# Mutating a minibinder against a DUF4878 domain-containing protein

The target is a DUF4878 domain-containing protein from a Planctomycetota bacterium.

Target sequence: MKKLTPLAVLICLLLSCCGSDGGSESPAEAATAFLEAIQDGDQEDIYNSVVRGEAESFQRIDERLDYNRWEDSDIEEFKIGEVTLDGNRAKVSVTITREVEGKDQKTEELVVCVEEKKKWRVLMSASSPSFIPKAKARD

Starting binder, the first template: GMEEILEVIKEHKEFYGELAEEPLDELAEQLESGELTVEEAAVKLSQISFEALDKMLDEIDKNDFSEKTAIEFANKMIELNFKAIRLVFQ

Every structure here is predicted, and every statement about binding rests on a computed assessment of the interface rather than a measurement.

## Ile78→Leu

Problem: Ile78, in the binder's helix 4, rests against the target's Phe58 and Ile61. What does its isomer leucine do?

Solution: It is predicted to weaken binding, and the template stays. The mutant cannot be placed reliably on the target, so no contacts explain the loss.

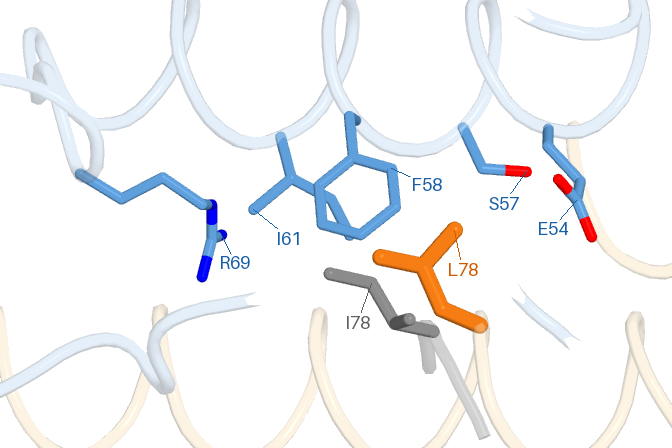
Ile78→Leu overlaid on the template's pose near target Phe58 and Ile61, with the old side chain gray, the new one orange and target residues blue. In every panel, a dashed line is a polar contact in that particular model; the discussion ignores those that don't recur across predictions.

## Arg86→Tyr

Problem: Arg86, in binder helix 4, hydrogen-bonds to the backbone of target Ser125. How does tyrosine compare?

Solution: The result is a predicted loss, so arginine stays. The mutant's pose is too uncertain to show why.

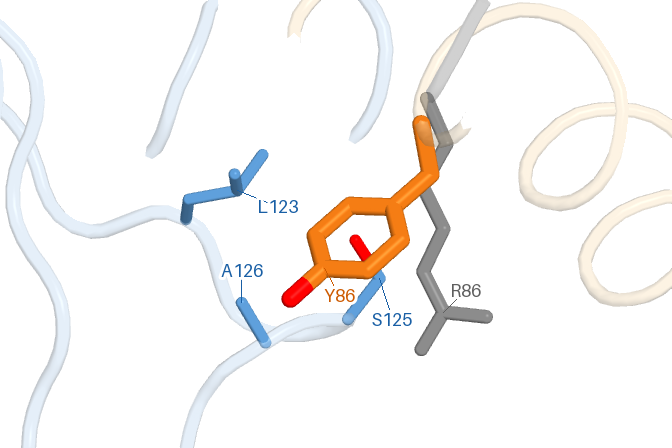
Arg86→Tyr overlaid on the template's pose near target Leu123, Ser125 and Ala126.

## Leu53→Arg

Problem: Leu53, in binder helix 3, touches target Ser57, Arg60 and Ile61. What happens with a positive charge here?

Solution: Arginine is predicted to strengthen binding and joins the template. It lies against target Arg60 and Ile61, despite sharing Arg60's charge. Elsewhere, binder Asn75 gains a hydrogen bond to target Arg69, while binder Glu67 loses one to the backbone of target Arg138. The local chemistry does not explain the gain, which may reflect a wider adjustment.

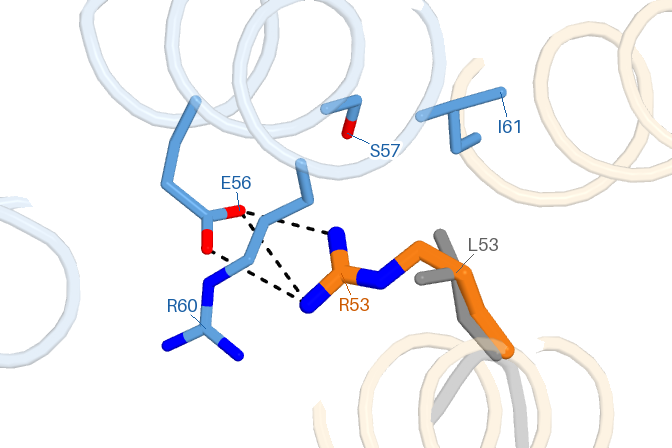
Leu53→Arg near target Ser57, Arg60 and Ile61, with the old binder overlaid on the new pose.

## Ala70→Lys + Ile71→Ala

Problem: In binder helix 4, Ala70 grazes target Leu65, and Ile71 contacts target Tyr67, Ala135, Lys136 and Ala137. What if one grows and the other shrinks?

Solution: A large predicted gain makes this mutant the template. Lys70 only brushes the target. Ala71 touches target Tyr67, Lys136 and Ala137, and its backbone hydrogen-bonds to Tyr67. Binder Leu57 and Ile60 now reach target Leu65, and binder Ala74 meets target Tyr67. Less bulk at 71 may let the helices settle closer, though neither mutation is tested alone.

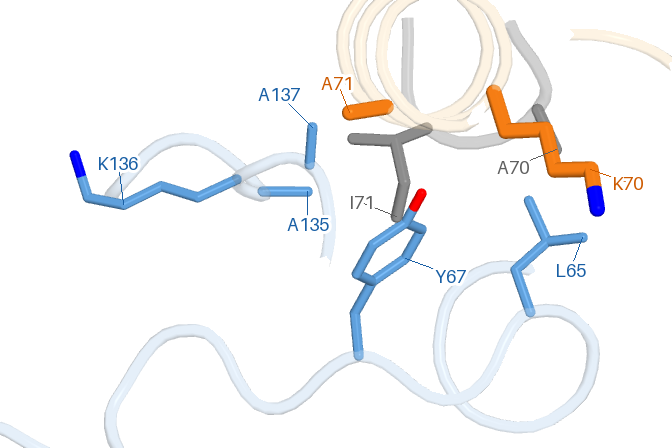
Ala70→Lys + Ile71→Ala beside target Leu65, Tyr67 and Ala135 through Ala137.

## Phe82→Leu

Problem: Phe82, in binder helix 4, contacts target Glu54, Phe58, Met124, Ser125 and Ile132. How does a smaller hydrophobic residue fare?

Solution: Leucine is predicted to strengthen binding and is carried forward. It touches only target Glu54 and Phe58, while binder Arg86 regains a hydrogen bond to the backbone of target Ser125. The ring may have crowded this spot, so touching more residues need not mean fitting better.

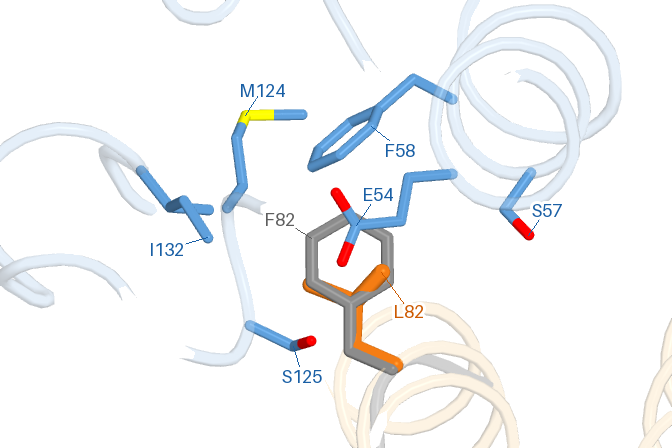
Phe82→Leu among target Glu54, Phe58, Met124, Ser125 and Ile132.

## Arg53→Val + Asp58→Glu

Problem: In binder helix 3, Arg53 lies against target Arg60 and Ile61, and Asp58 forms a salt bridge with target Arg64. What follows from changing both?

Solution: Predicted binding is about the same, and the template stays. Val53 touches the same partners, while Glu58 finds no lasting contact. Either the bridge is dispensable, or removing the repulsion near target Arg60 offsets its loss.

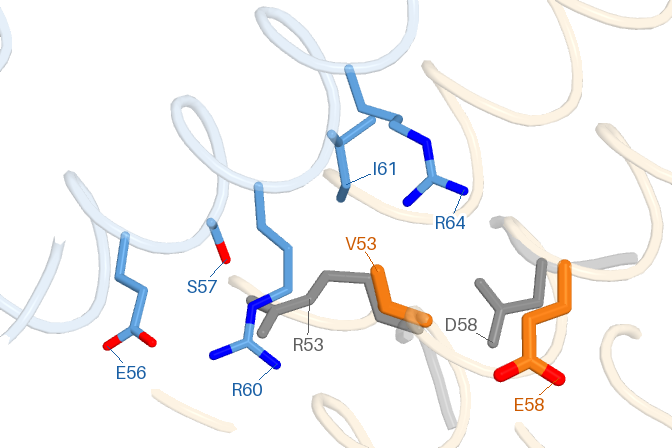
Arg53→Val + Asp58→Glu opposite target Arg60, Ile61 and Arg64.

## Arg86→Asp

Problem: Binder Arg86 now touches target Ser125 and Ala126 and hydrogen-bonds to the Ser125 backbone. What does reversing its charge do?

Solution: The prediction hardly moves, so Arg86 remains. Asp86 touches target Ser125 without the hydrogen bond, suggesting that the bond contributes little.

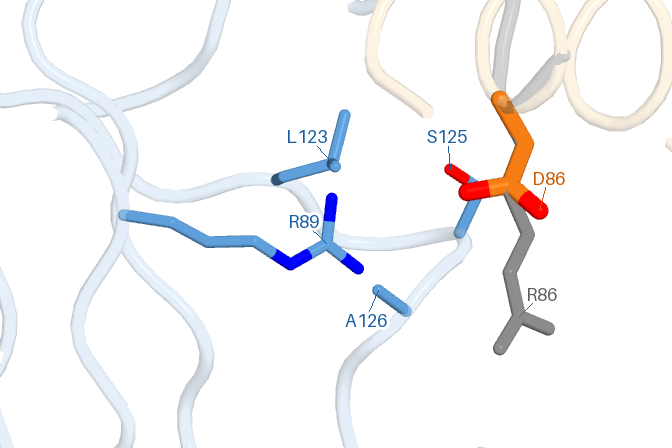
Arg86→Asp near target Arg89, Leu123, Ser125 and Ala126.

## Arg86→Ala + Phe89→Met

Problem: Binder Arg86 bonds to target Ser125. Phe89, at the end of binder helix 4, sits against target Val51, Val114, Glu116 and Leu123, with its backbone hydrogen-bonded to target Arg89. How do alanine and methionine compare?

Solution: The pair is predicted to leave binding much as it was and is not kept. Ala86 scarcely reaches target Ser125, while Met89 retains all the ring's partners except Glu116. A flexible hydrophobic chain can apparently stand in for the ring.

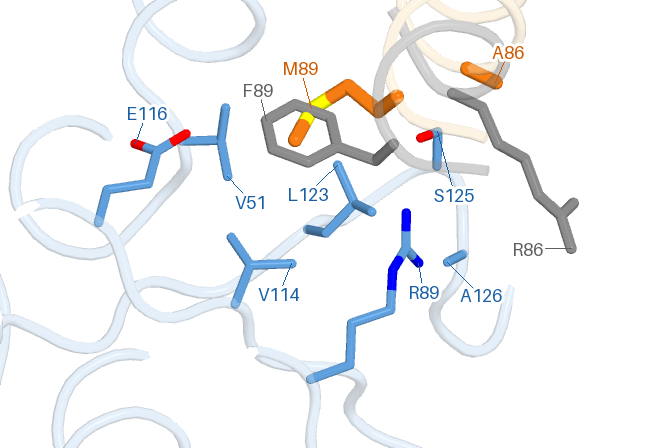
Arg86→Ala + Phe89→Met with target Val51, Val114, Leu123 and Ser125.

## Ile78→Thr

Problem: Binder Ile78 now contacts target Ser57, Phe58 and Ile61. What happens with a smaller, polar side chain?

Solution: There is no clear predicted change, and isoleucine stays. Thr78 keeps target Phe58 and hydrogen-bonds to target Arg69, perhaps making up for the lost hydrophobic contact with Ile61.

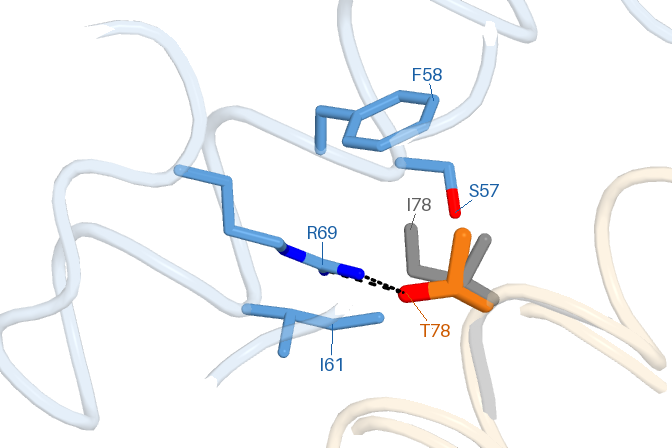
Ile78→Thr among target Ser57, Phe58, Ile61 and Arg69.

## Asn75→Asp + Arg86→Glu

Problem: Asn75, in binder helix 4, touches target Lys134 and hydrogen-bonds to target Arg69 and the Ala135 backbone. Binder Arg86 bonds to target Ser125. What if both become acidic?

Solution: Predicted binding holds level, leaving the template unchanged. Asp75 forms a salt bridge with target Arg69 and keeps the Ala135 bond, while Glu86 loses the Ser125 bond. A new bridge may add little where a hydrogen bond already exists, since charged groups are costly to pull from water.

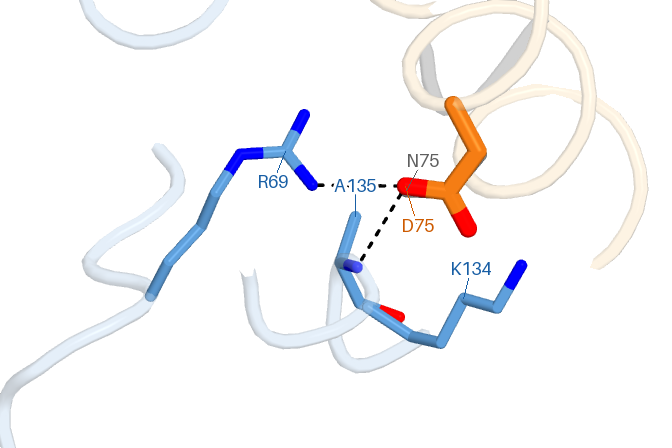
Asn75→Asp beside target Arg69, Lys134 and Ala135.

## Phe89→Tyr

Problem: Binder Phe89 covers target Val51, Val114 and Leu123 and touches target Glu116. What does an added hydroxyl do?

Solution: It brings neither a predicted gain nor a loss, so Phe89 stays. Tyr89 keeps these contacts and hydrogen-bonds to target Glu116, a bond that may merely replace one with water.

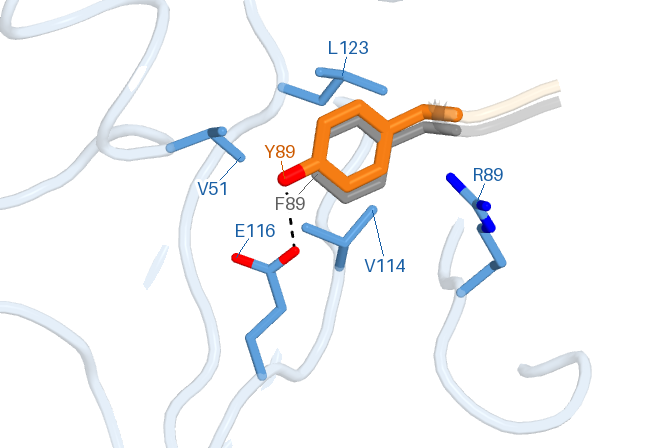
Phe89→Tyr against target Val51, Val114, Glu116 and Leu123.

## Arg86→Val

Problem: Binder Arg86 lies along target Ser125 and Ala126. How does a short, uncharged branch fare?

Solution: The mutant is predicted to bind about as well as the template and is set aside. Val86 touches both residues without a hydrogen bond, again suggesting that neither the bond nor the charge is essential.

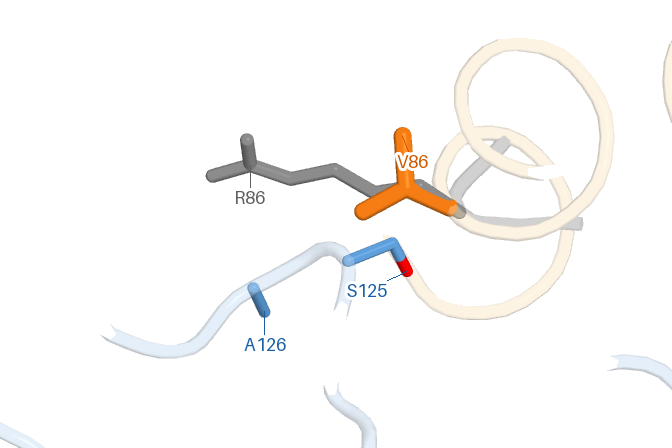
Arg86→Val next to target Ser125 and Ala126.

## Ala71→Glu + Phe89→Ala

Problem: Binder Ala71 touches target Ala137 and bonds through its backbone to target Tyr67, while binder Phe89 covers the target patch around Val114. What if the first gains bulk and charge and the second loses its ring?

Solution: The pair is predicted to weaken binding greatly and is dropped. Both backbones keep their hydrogen bonds, but Ala89 loses target Val51, Val114 and Glu116. Glu71 rests on target Tyr67 instead of Ala137, and binder Ile60 leaves target Leu65. An uncovered hydrophobic patch, crowding at 71, or both could be responsible.

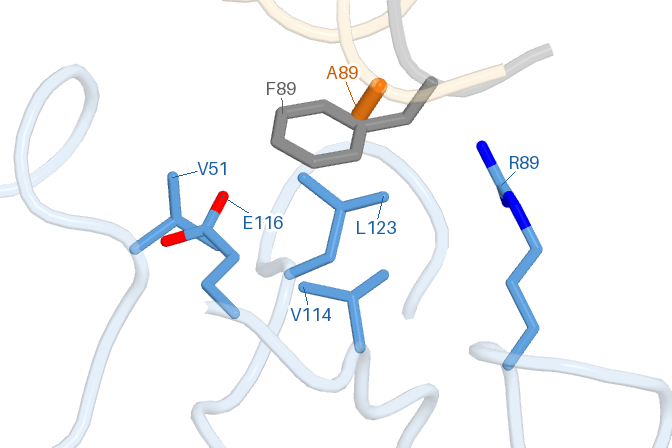
Phe89→Ala with target Val51, Val114, Glu116 and Leu123.

## Met77→Glu

Problem: Met77, in binder helix 4, leans on target Ile61. What does glutamate do here?

Solution: A predicted loss keeps methionine in the template. Glu77 still touches target Ile61, so the likely cost is placing a carboxylate against a hydrocarbon side chain that cannot balance its charge.

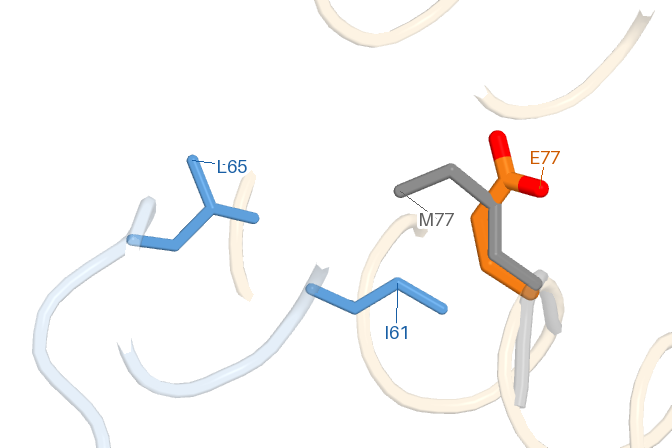
Met77→Glu near target Ile61 and Leu65.

## Lys68→Glu

Problem: Lys68, in binder helix 4, only grazes target Ala137. Does the sign of its charge matter?

Solution: Binding is predicted to stay about the same, and lysine remains. Glu68 is just as peripheral, which probably explains the indifference. Binder Arg86 loses its bond to target Ser125 at no apparent cost.

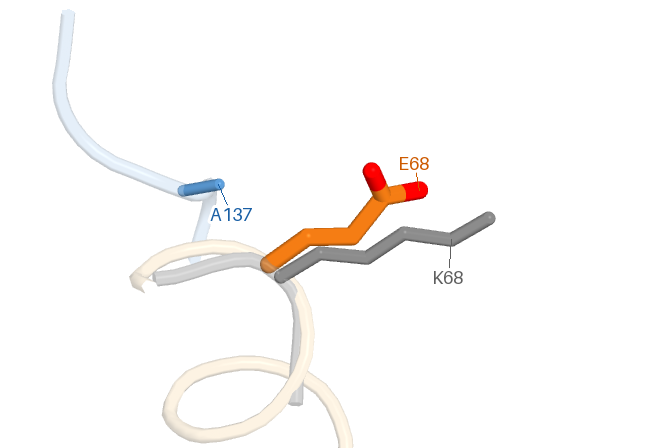
Lys68→Glu beside target Ala137.

## Ile78→Leu on the current template

Problem: Binder Ile78 contacts target Ser57, Phe58 and Ile61. How does leucine fare now that other positions have changed?

Solution: This time it is predicted to be roughly neutral, and the template stays. Leu78 keeps the same partners, although binder Leu57 loses target Ile61 and binder Leu82 loses target Phe58. The improved interface may absorb a change of shape that the starting binder could not.

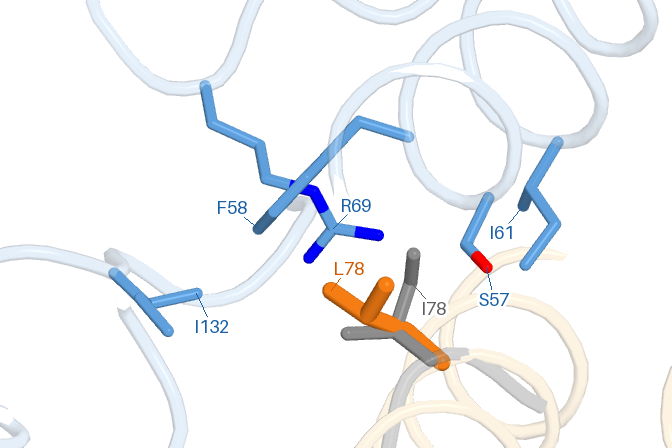
Ile78→Leu among target Ser57, Phe58, Ile61, Arg69 and Ile132.

## Phe89→Trp

Problem: Binder Phe89 rests on target Val51, Val114, Glu116 and Leu123. What does a larger ring do?

Solution: Little changes in predicted binding, so phenylalanine is retained. Trp89 loses target Val51 and keeps the rest, suggesting that the patch accepts extra bulk without rewarding it.

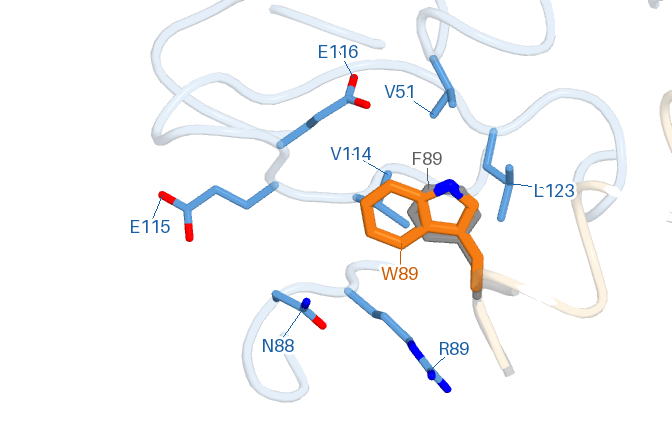
Phe89→Trp with target Val51, Val114, Glu116 and Leu123.

## Arg86→Glu

Problem: Binder Arg86 touches target Ala126 and bonds to the backbone of target Ser125. What does glutamate do on its own?

Solution: The prediction is essentially unchanged, and arginine stays. Glu86 touches both residues without the bond. This suggests that the earlier pairing with Asn75→Asp hid no large opposing effects.

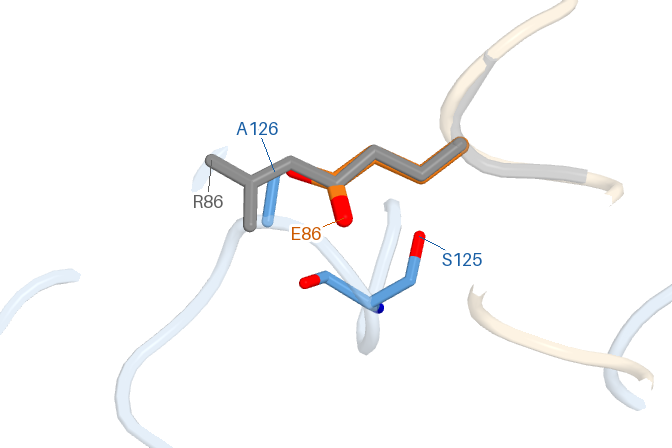
Arg86→Glu next to target Ser125 and Ala126.

## Phe50→Leu

Problem: Phe50, in binder helix 3, lightly touches target Gly53 and Ser57. How does leucine compare?

Solution: It is predicted to weaken binding and is not kept. Leu50 brushes only target Ser57, and binder Leu57 loses target Ile61. Neutral mutants lose that contact too, so the contacts leave this result unexplained.

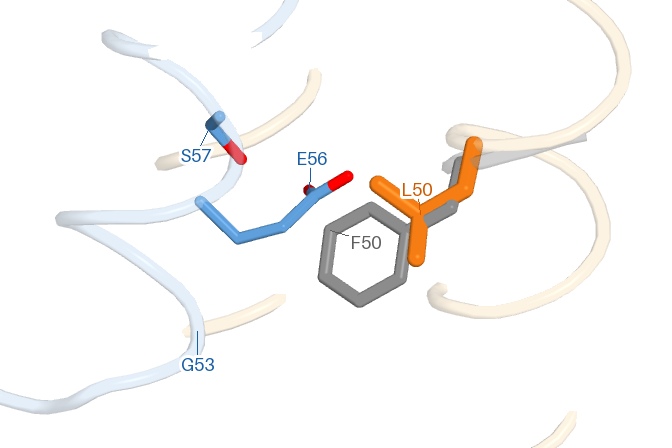
Phe50→Leu near target Gly53, Glu56 and Ser57.

## The final template

The best-ranked design carries Leu53→Arg + Ala70→Lys + Ile71→Ala + Phe82→Leu, together a large predicted gain over the start.

Final sequence: GMEEILEVIKEHKEFYGELAEEPLDELAEQLESGELTVEEAAVKLSQISFEARDKMLDEIDKNDFSEKTKAEFANKMIELNLKAIRLVFQ

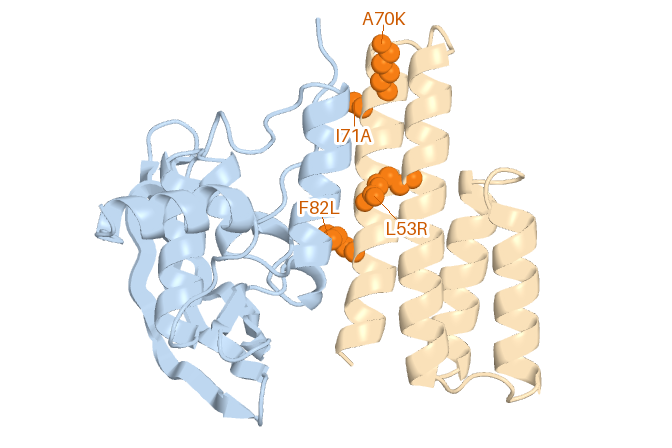
The final complex, with the target pale blue, the binder pale orange and the side chains that differ from the start as orange spheres.

## What this target wants from a binder

The predictions favor a hydrophobic center, with binder Leu57, Ile60, Met77, Ile78 and Leu82 covering target Phe58, Ile61 and Leu65. Leucine is preferred to phenylalanine at binder position 82, while 78 tolerates leucine or threonine in the final template. The largest predicted gain pairs Lys70 with a small Ala71, whose backbone bonds to target Tyr67. Binder position 89 appears to need a sizeable, mostly nonpolar side chain over target Val114 and Leu123, and phenylalanine, tyrosine, tryptophan and methionine all serve.

Polar contacts surround this center. Binder Asp54, Asp58 and Asp61 pair with target Arg60 or Arg64, and binder Glu67 with target Arg138. Binder Asn75 and Asn81 hydrogen-bond to target Arg69 and Ser57, respectively. Most of these go untested, and new polar bonds from binder positions 75, 78 and 89 bring no predicted gain. At binder position 53, arginine is favored over leucine, though valine paired with Glu58 does about as well. Binder positions 68 and 86 accept either charge.

On the binder, the predictions argue against glutamate at 77, leucine in place of Phe50 and, above all, Glu71 combined with Ala89. Tyrosine at 86 is also disfavored, though it is tried only in the starting binder, and Ile78→Leu shows that a mutation's predicted effect can depend on its template.